Variants of a minibinder against a phage decoration protein

The target was the decoration protein from unclassified Caudoviricetes.

Target sequence: MNLQPRTQDITVQREFLFQTSGLIHKVGNVTLDASQFTAGVVKAGTVVVEGANGLSTPYNDATFGTEGGQAGTVYVTANDVEIKDGQNVQIGAIEEAFLRADRITNGGANLEANSGYRYKLRG

Starting binder sequence: SEPIMELMGMLRTLMRNLRRVLERMRRGEESEEDMRYLRKMARILIGKIIRIIRRIIELMREMMQ

This is the structural model for those sequences.
Amino acid sequence: MNLQPRTQDITVQREFLFQTSGLIHKVGNVTLDASQFTAGVVKAGTVVVEGANGLSTPYNDATFGTEGGQAGTVYVTANDVEIKDGQNVQIGAIEEAFLRADRITNGGANLEANSGYRYKLRG
Amino acid sequence: SEPIMELMGMLRTLMRNLRRVLERMRRGEESEEDMRYLRKMARILIGKIIRIIRRIIELMREMMQ
Repeated sequence: MNLQPRTQDITVQREFLFQTSGLIHKVGNVTLDASQFTAGVVKAGTVVVEGANGLSTPYNDATFGTEGGQAGTVYVTANDVEIKDGQNVQIGAIEEAFLRADRITNGGANLEANSGYRYKLRG
Repeated sequence: SEPIMELMGMLRTLMRNLRRVLERMRRGEESEEDMRYLRKMARILIGKIIRIIRRIIELMREMMQ
């Protein structure tokens, strides 16, 4: 039995990517802090912040790098993952990429600067 | 000191991102359009860094009273 991705998934290939050139996958996974996400599916292309405690929470473009806001490393999730029963989950992430600004989740105008230009927003 | 420690963590984050931006500019491998974006990003990051440093100094002065 061969396991194949759905044809639509292959054709679209991570809808949030502007192009596949310049795509670098993160080594290792991010761990999503389930307490900070609504239960259900966290879509591929969701912007998160890995904090000092090693857990990732939803990125907030307005507060990142400001007093009272977020600090850490910004990542974009690579695949869909379901959060249920309050359990943290591990998932792959994108280290660098050209992103479609209108197709990422929890993005914002400051994402390029807040990621140190690892992400380049297009569209 | 916990608020100051949080601001120091933010400062480290911002400085790391600025270092990445400056290194990309130094290498000269980006397009002219991307270089304009990198200069803009560097200015934004520097502005945020200055504001965080000012805030740290203010908190340190308050703690010495």

All structures and binding effects described here were predicted, and none was measured.

1. Following Arg16→Gln + Lys48→Tyr, the complex was predicted to be far less stable than with the starting design, which remained the current lead. In the binder's first helix, Arg16 had hydrogen-bonded to the target's Thr73 and Gly72 backbone. In the second, Lys48 had done likewise with the target's Asn114 and Phe64 backbone. The mutant could not be placed reliably on the target. Losing these bonds was a plausible cause, though neither change could be blamed alone.

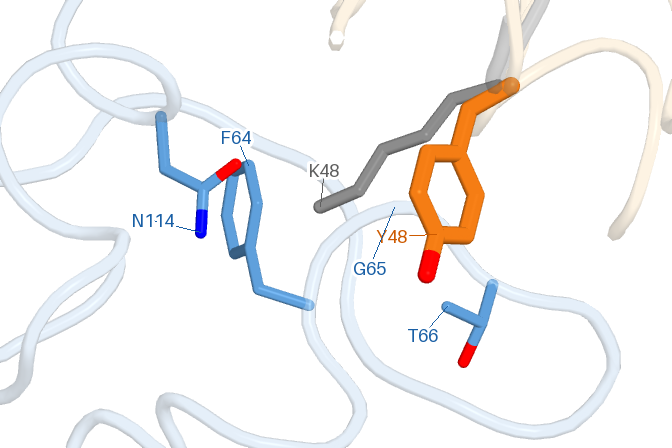
Lys48→Tyr is overlaid on the earlier pose, with the old side chain gray, the new one orange and target Phe64, Gly65, Thr66 and Asn114 blue. Here and below, any dashes link polar atoms that lie close in one sampled model; the discussion ignores those that don't recur across predictions.

2. The complex with the binder bearing Leu14→Pro was modelled as looser than with the current lead. Leu14 had rested against target Gly65, whereas proline made no lasting contact, and binder Met10, Thr13 and Arg24 also lost some packing. Proline cannot donate a backbone hydrogen bond, so it may have distorted the first helix.

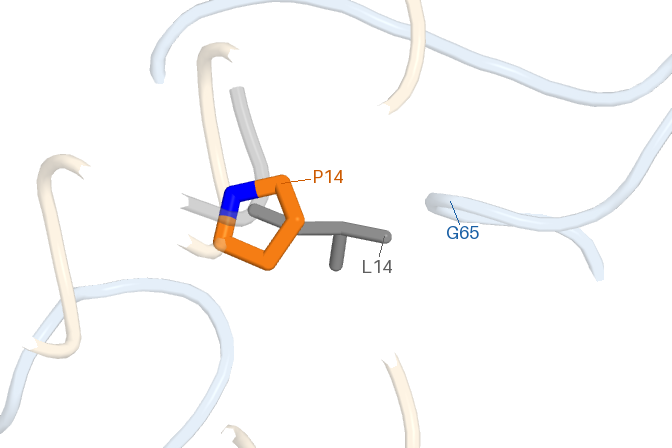
Leu14→Pro is shown beside target Gly65.

3. Compared with the current lead, Glu30→Asp was computed to be neutral for binding. Glu30, in the loop between the binder's helices, had formed a salt bridge with target Lys120, which the shorter aspartate only grazed. That bridge apparently contributed little.

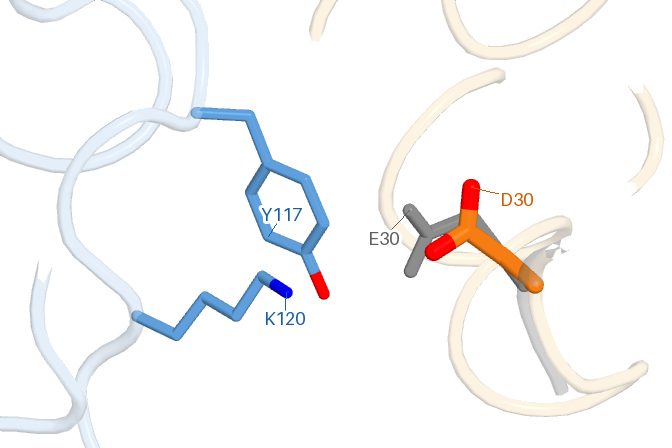
Glu30→Asp is shown with target Tyr117 and Lys120.

4. Built into the current lead, Met10→Ile tightened predicted binding and was carried forward. From the first helix, methionine had lain against Gly65, Thr66, Gly69 and Ala71 in a target loop, and isoleucine kept all but Gly69. Binder Thr13 also lost its packing against target Gly72, and binder Lys48 its bond to the target's Phe64 backbone. The contacts did not explain the gain, although a less flexible side chain may have cost less to hold in place.

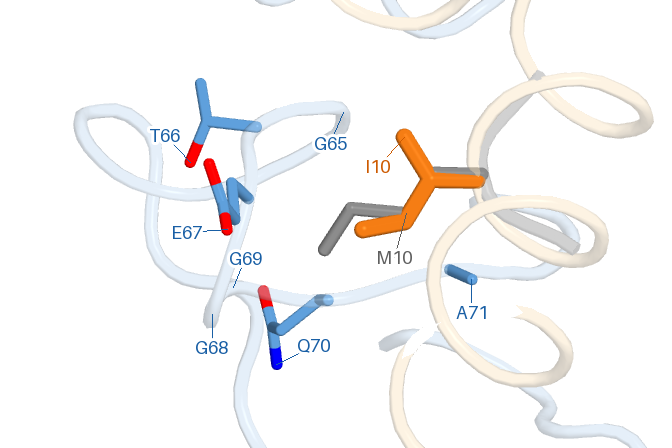
Met10→Ile is shown against the target stretch from Gly65 to Ala71.

5. After Glu30→Thr, the modelled complex was about as stable as with the current lead. Threonine gave up the salt bridge to target Lys120 and found no consistent partner, suggesting that this loop position did not need even its negative charge.

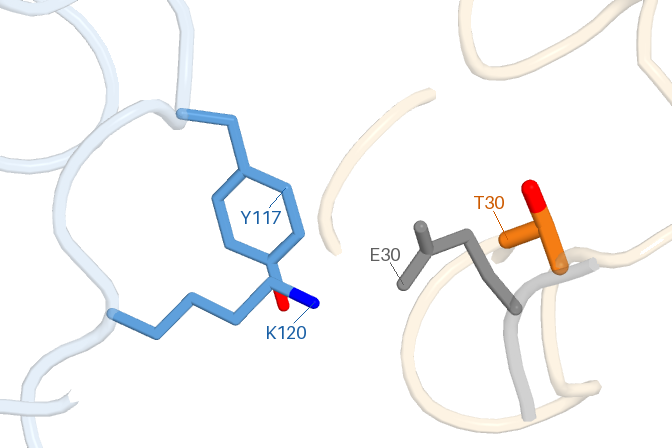
Glu30→Thr appears with target Tyr117 and Lys120.

6. The binder carrying Ile10→Leu + Arg55→Tyr was expected to form a far looser complex than the current lead. Leucine touched the same target residues as isoleucine: Gly65, Thr66 and Ala71. In the second helix, tyrosine still leaned on target Glu67 but could not replace arginine's salt bridge to it. The lost charge pair was a likely contributor, but leucine's different shape could also have mattered.

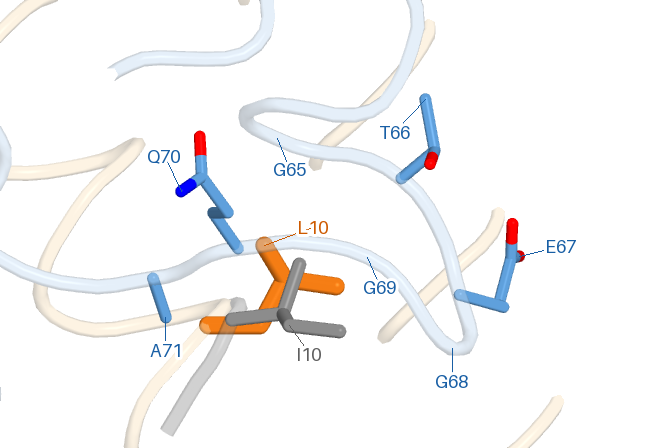
Ile10→Leu is shown alongside target residues Gly65 through Ala71.

7. Against the current lead, the computed effect of Asn17→His + Leu45→Lys on binding was strongly negative. Asn17, in the first helix, had hydrogen-bonded to the target's Asn114 backbone and sat against its Gly116. Leu45, in the second, had just brushed target Ala113. No trustworthy pose emerged for the mutant. A bulkier ring close to the target backbone or a new charge in a nonpolar spot might have been responsible.

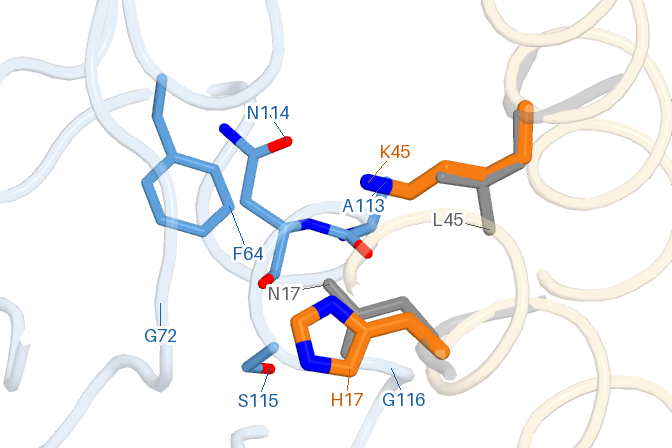
Asn17→His + Leu45→Lys is overlaid on the earlier pose, near target Phe64, Gly72 and Ala113 through Gly116.

8. Introduced into the current lead, Ile10→Gly greatly loosened predicted binding. Isoleucine had covered target Gly65, Thr66 and Ala71, while glycine scarcely reached Ala71, and binder Leu14 lost its contact with target Gly65. Removing the side chain probably left a gap against this loop, and glycine's flexibility may also have weakened the helix.

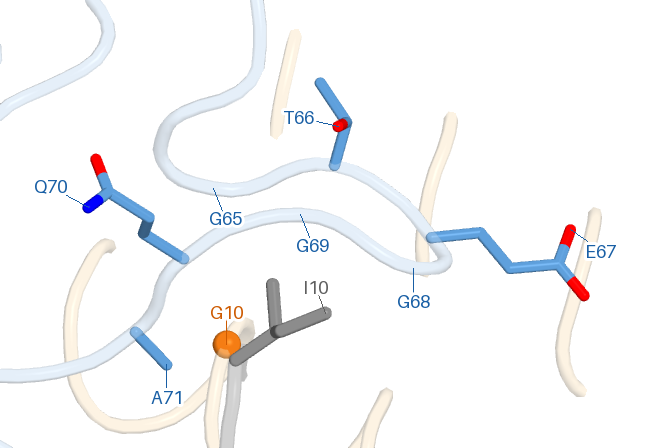
Ile10→Gly is shown with target residues Gly65 through Ala71.

9. Following Asp34→Met, predicted stability of the complex roughly matched that of the current lead. Asp34, in the second helix, had made salt bridges to target Lys120 and Arg122, and had both hydrogen-bonded to and packed against target Tyr117. Methionine kept only the packing, and binder Glu30 lost its bridge to Lys120 too. Such polar contacts compete with water, which may explain why losing them cost so little.

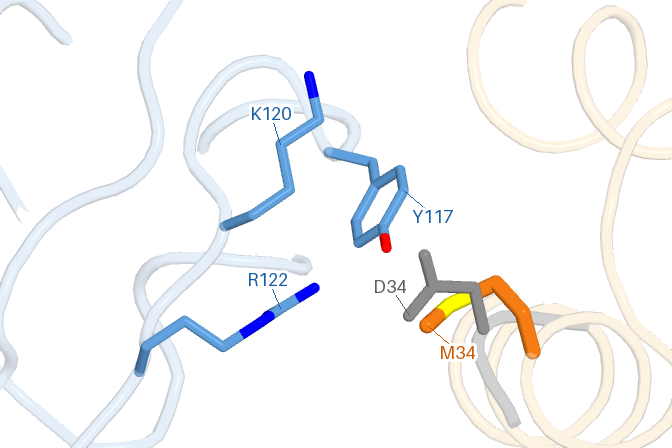
Asp34→Met appears among target Tyr117, Lys120 and Arg122.

10. The complex formed by the Arg20→Ile mutant was predicted to be about as tight as the current lead's. Both side chains reached from the first helix to target Gly116 and Arg118. Isoleucine removed a positive charge next to Arg118, but binder Arg16 now lay near that residue, possibly replacing one repulsion with another.

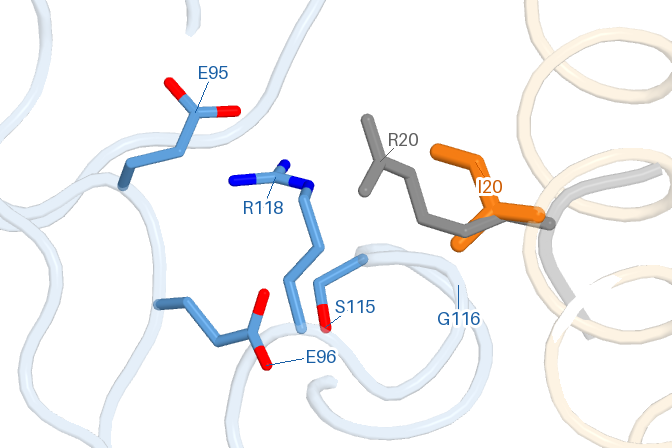
Arg20→Ile is shown with target Glu95, Glu96, Ser115, Gly116 and Arg118.

11. Relative to the current lead, Tyr37→Arg was computed to favor binding, and the change was kept. From the second helix, tyrosine had made only glancing contact with target Tyr117. Arginine formed a salt bridge with target Glu112 and a hydrogen bond to the target's Leu121 backbone. These seemed to outweigh the nearby positive charge of target Arg122, although removing a poorly seated ring may also have helped.

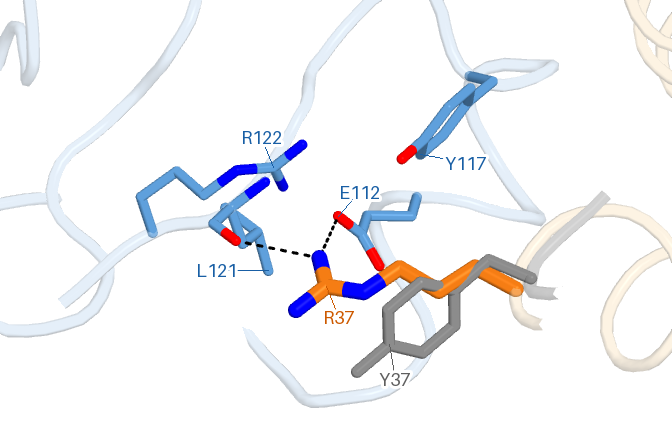
Tyr37→Arg is shown with target Glu112, Tyr117, Leu121 and Arg122.

12. Placed in the current lead, Met25→Ile preserved predicted binding. Neither side chain at this first-helix position engaged the target steadily. Binder Ile52 lost its packing against target Glu67, at no evident cost.

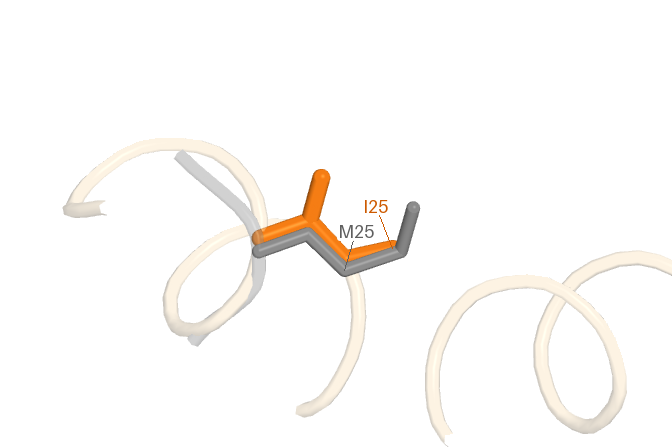
Met25→Ile is shown with no target residue near enough to draw.

13. After Leu7→Ala + Arg37→Val, the complex was expected to be about as stable as with the current lead. In the first helix, alanine lost leucine's contact with target Glu67. Valine exchanged arginine's bonds to target Glu112 and Leu121 for packing against Tyr117, and removed the like charge near target Arg122. Binder Ile10 also picked up contact with target Ala71. The gains may have balanced the losses, but the changes were not separated.

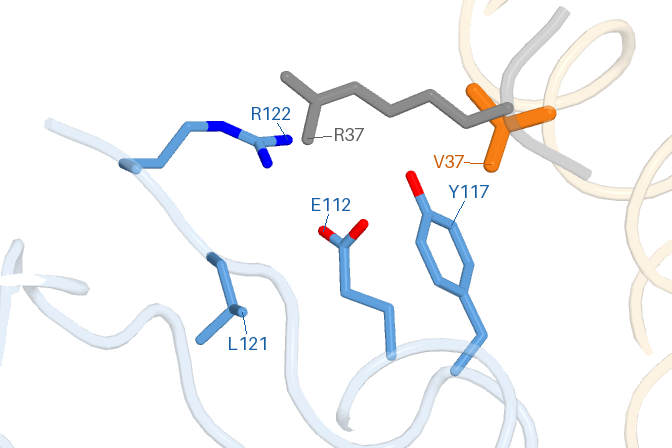
Arg37→Val appears beside target Glu112, Tyr117, Leu121 and Arg122.

14. The binder bearing Pro3→Lys + Met41→Ala was predicted to form a tighter complex than the current lead, and took its place. Near the start of the first helix, proline had made no steady contact, whereas lysine lay against target Glu67 and formed a salt bridge with it. In the second helix, Met41 had spanned target Glu112, Ala113 and Tyr117, while alanine touched only Ala113. Binder Ile44 and Leu45 now met Ala113 too, and Arg37 met Tyr117, although binder Ile10 and Ile52 lost contact with target Thr66 and Glu67, respectively. The new charge pair, closer seating around the small alanine, or both could have produced the gain.

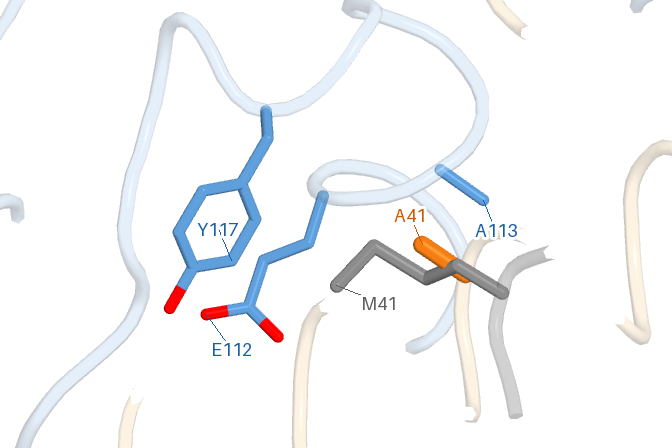
Met41→Ala is shown with target Glu112, Ala113 and Tyr117.

15. Set against the current lead, Arg16→His + Leu45→Lys was computed to be unfavorable for binding. Arg16 by then only skimmed target Gly72 and Thr73, and histidine held no contact. Lys45 stayed against target Ala113 and added a hydrogen bond to Asn114. However, binder Asp34 lost its hold on target Tyr117, and binder Arg37 lost its bond to the target's Leu121 backbone. Accommodating the lysine may have shifted the second helix, though the histidine could not be ruled out as a cause.

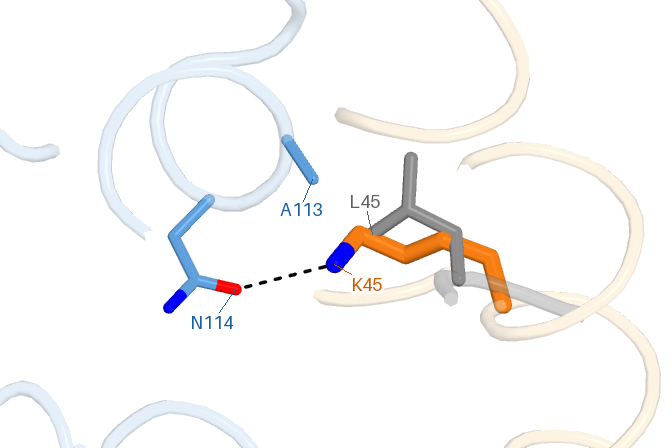
Leu45→Lys is shown next to target Ala113 and Asn114.

16. Added to the current lead, Gly9→Tyr left predicted binding essentially unchanged and was not kept. Glycine, in the first helix, had hardly reached target Ala71. Tyrosine lay against target Ala52, Ala71 and Gly72 and hydrogen-bonded to the Ala52 backbone, while binder Ile10 and Thr13 gained packing nearby. The contacts did not explain why this larger footprint brought no benefit.

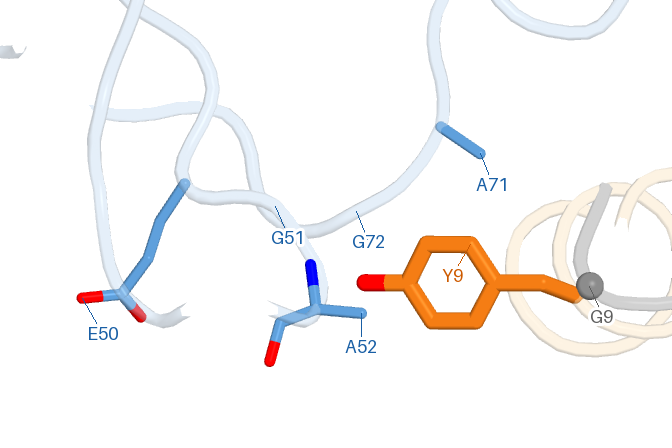
Gly9→Tyr is shown with target Glu50, Gly51, Ala52, Ala71 and Gly72.

The best design overall was mutant 14, which carried Pro3→Lys + Met10→Ile + Tyr37→Arg + Met41→Ala. Its interface was modelled with confidence, and it was predicted to bind far better than the starting design.

Final binder sequence: SEKIMELMGILRTLMRNLRRVLERMRRGEESEEDMRRLRKAARILIGKIIRIIRRIIELMREMMQ

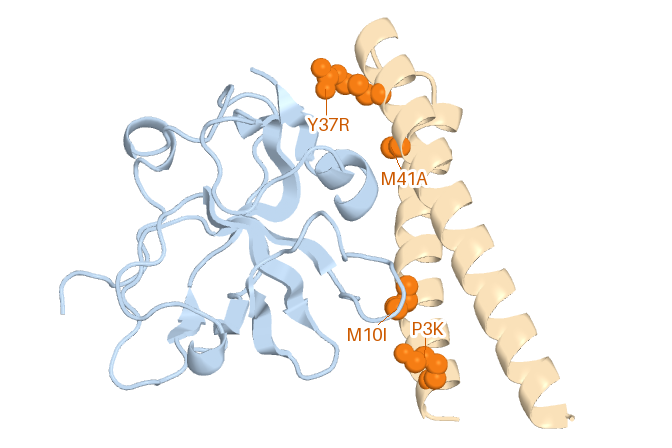
The whole final complex is shown with the target pale blue, the binder pale orange and the side chains that differ from the start as orange spheres.

Along the target loop from Phe64 to Gly72, the predictions favored nonpolar packing flanked by positive charge. Isoleucine at binder position 10 did better than methionine and far better than glycine, with Leu14 beside it on target Gly65. Binder Lys3 and Arg55 both paired with target Glu67, while binder Asn17 and Lys48 supplied hydrogen bonds around target Asn114 and Phe64. These charged and polar residues looked worth keeping, though each was changed only alongside another position.

Around target Ala113, the favored design had a small alanine at binder position 41, with nonpolar Ile44 and Leu45 nearby. At position 37, the predictions preferred an arginine reaching target Glu112 over tyrosine, and tolerated valine against target Tyr117 in a paired change. Binder positions 9, 20, 25, 30 and 34 accepted the replacements tried, so neither extra contacts nor salt bridges guaranteed a predicted gain. The models argued against glycine at position 10 and proline at 14 and, less directly, against lysine at 45 or giving up the polar contacts of Asn17, Lys48 and Arg55.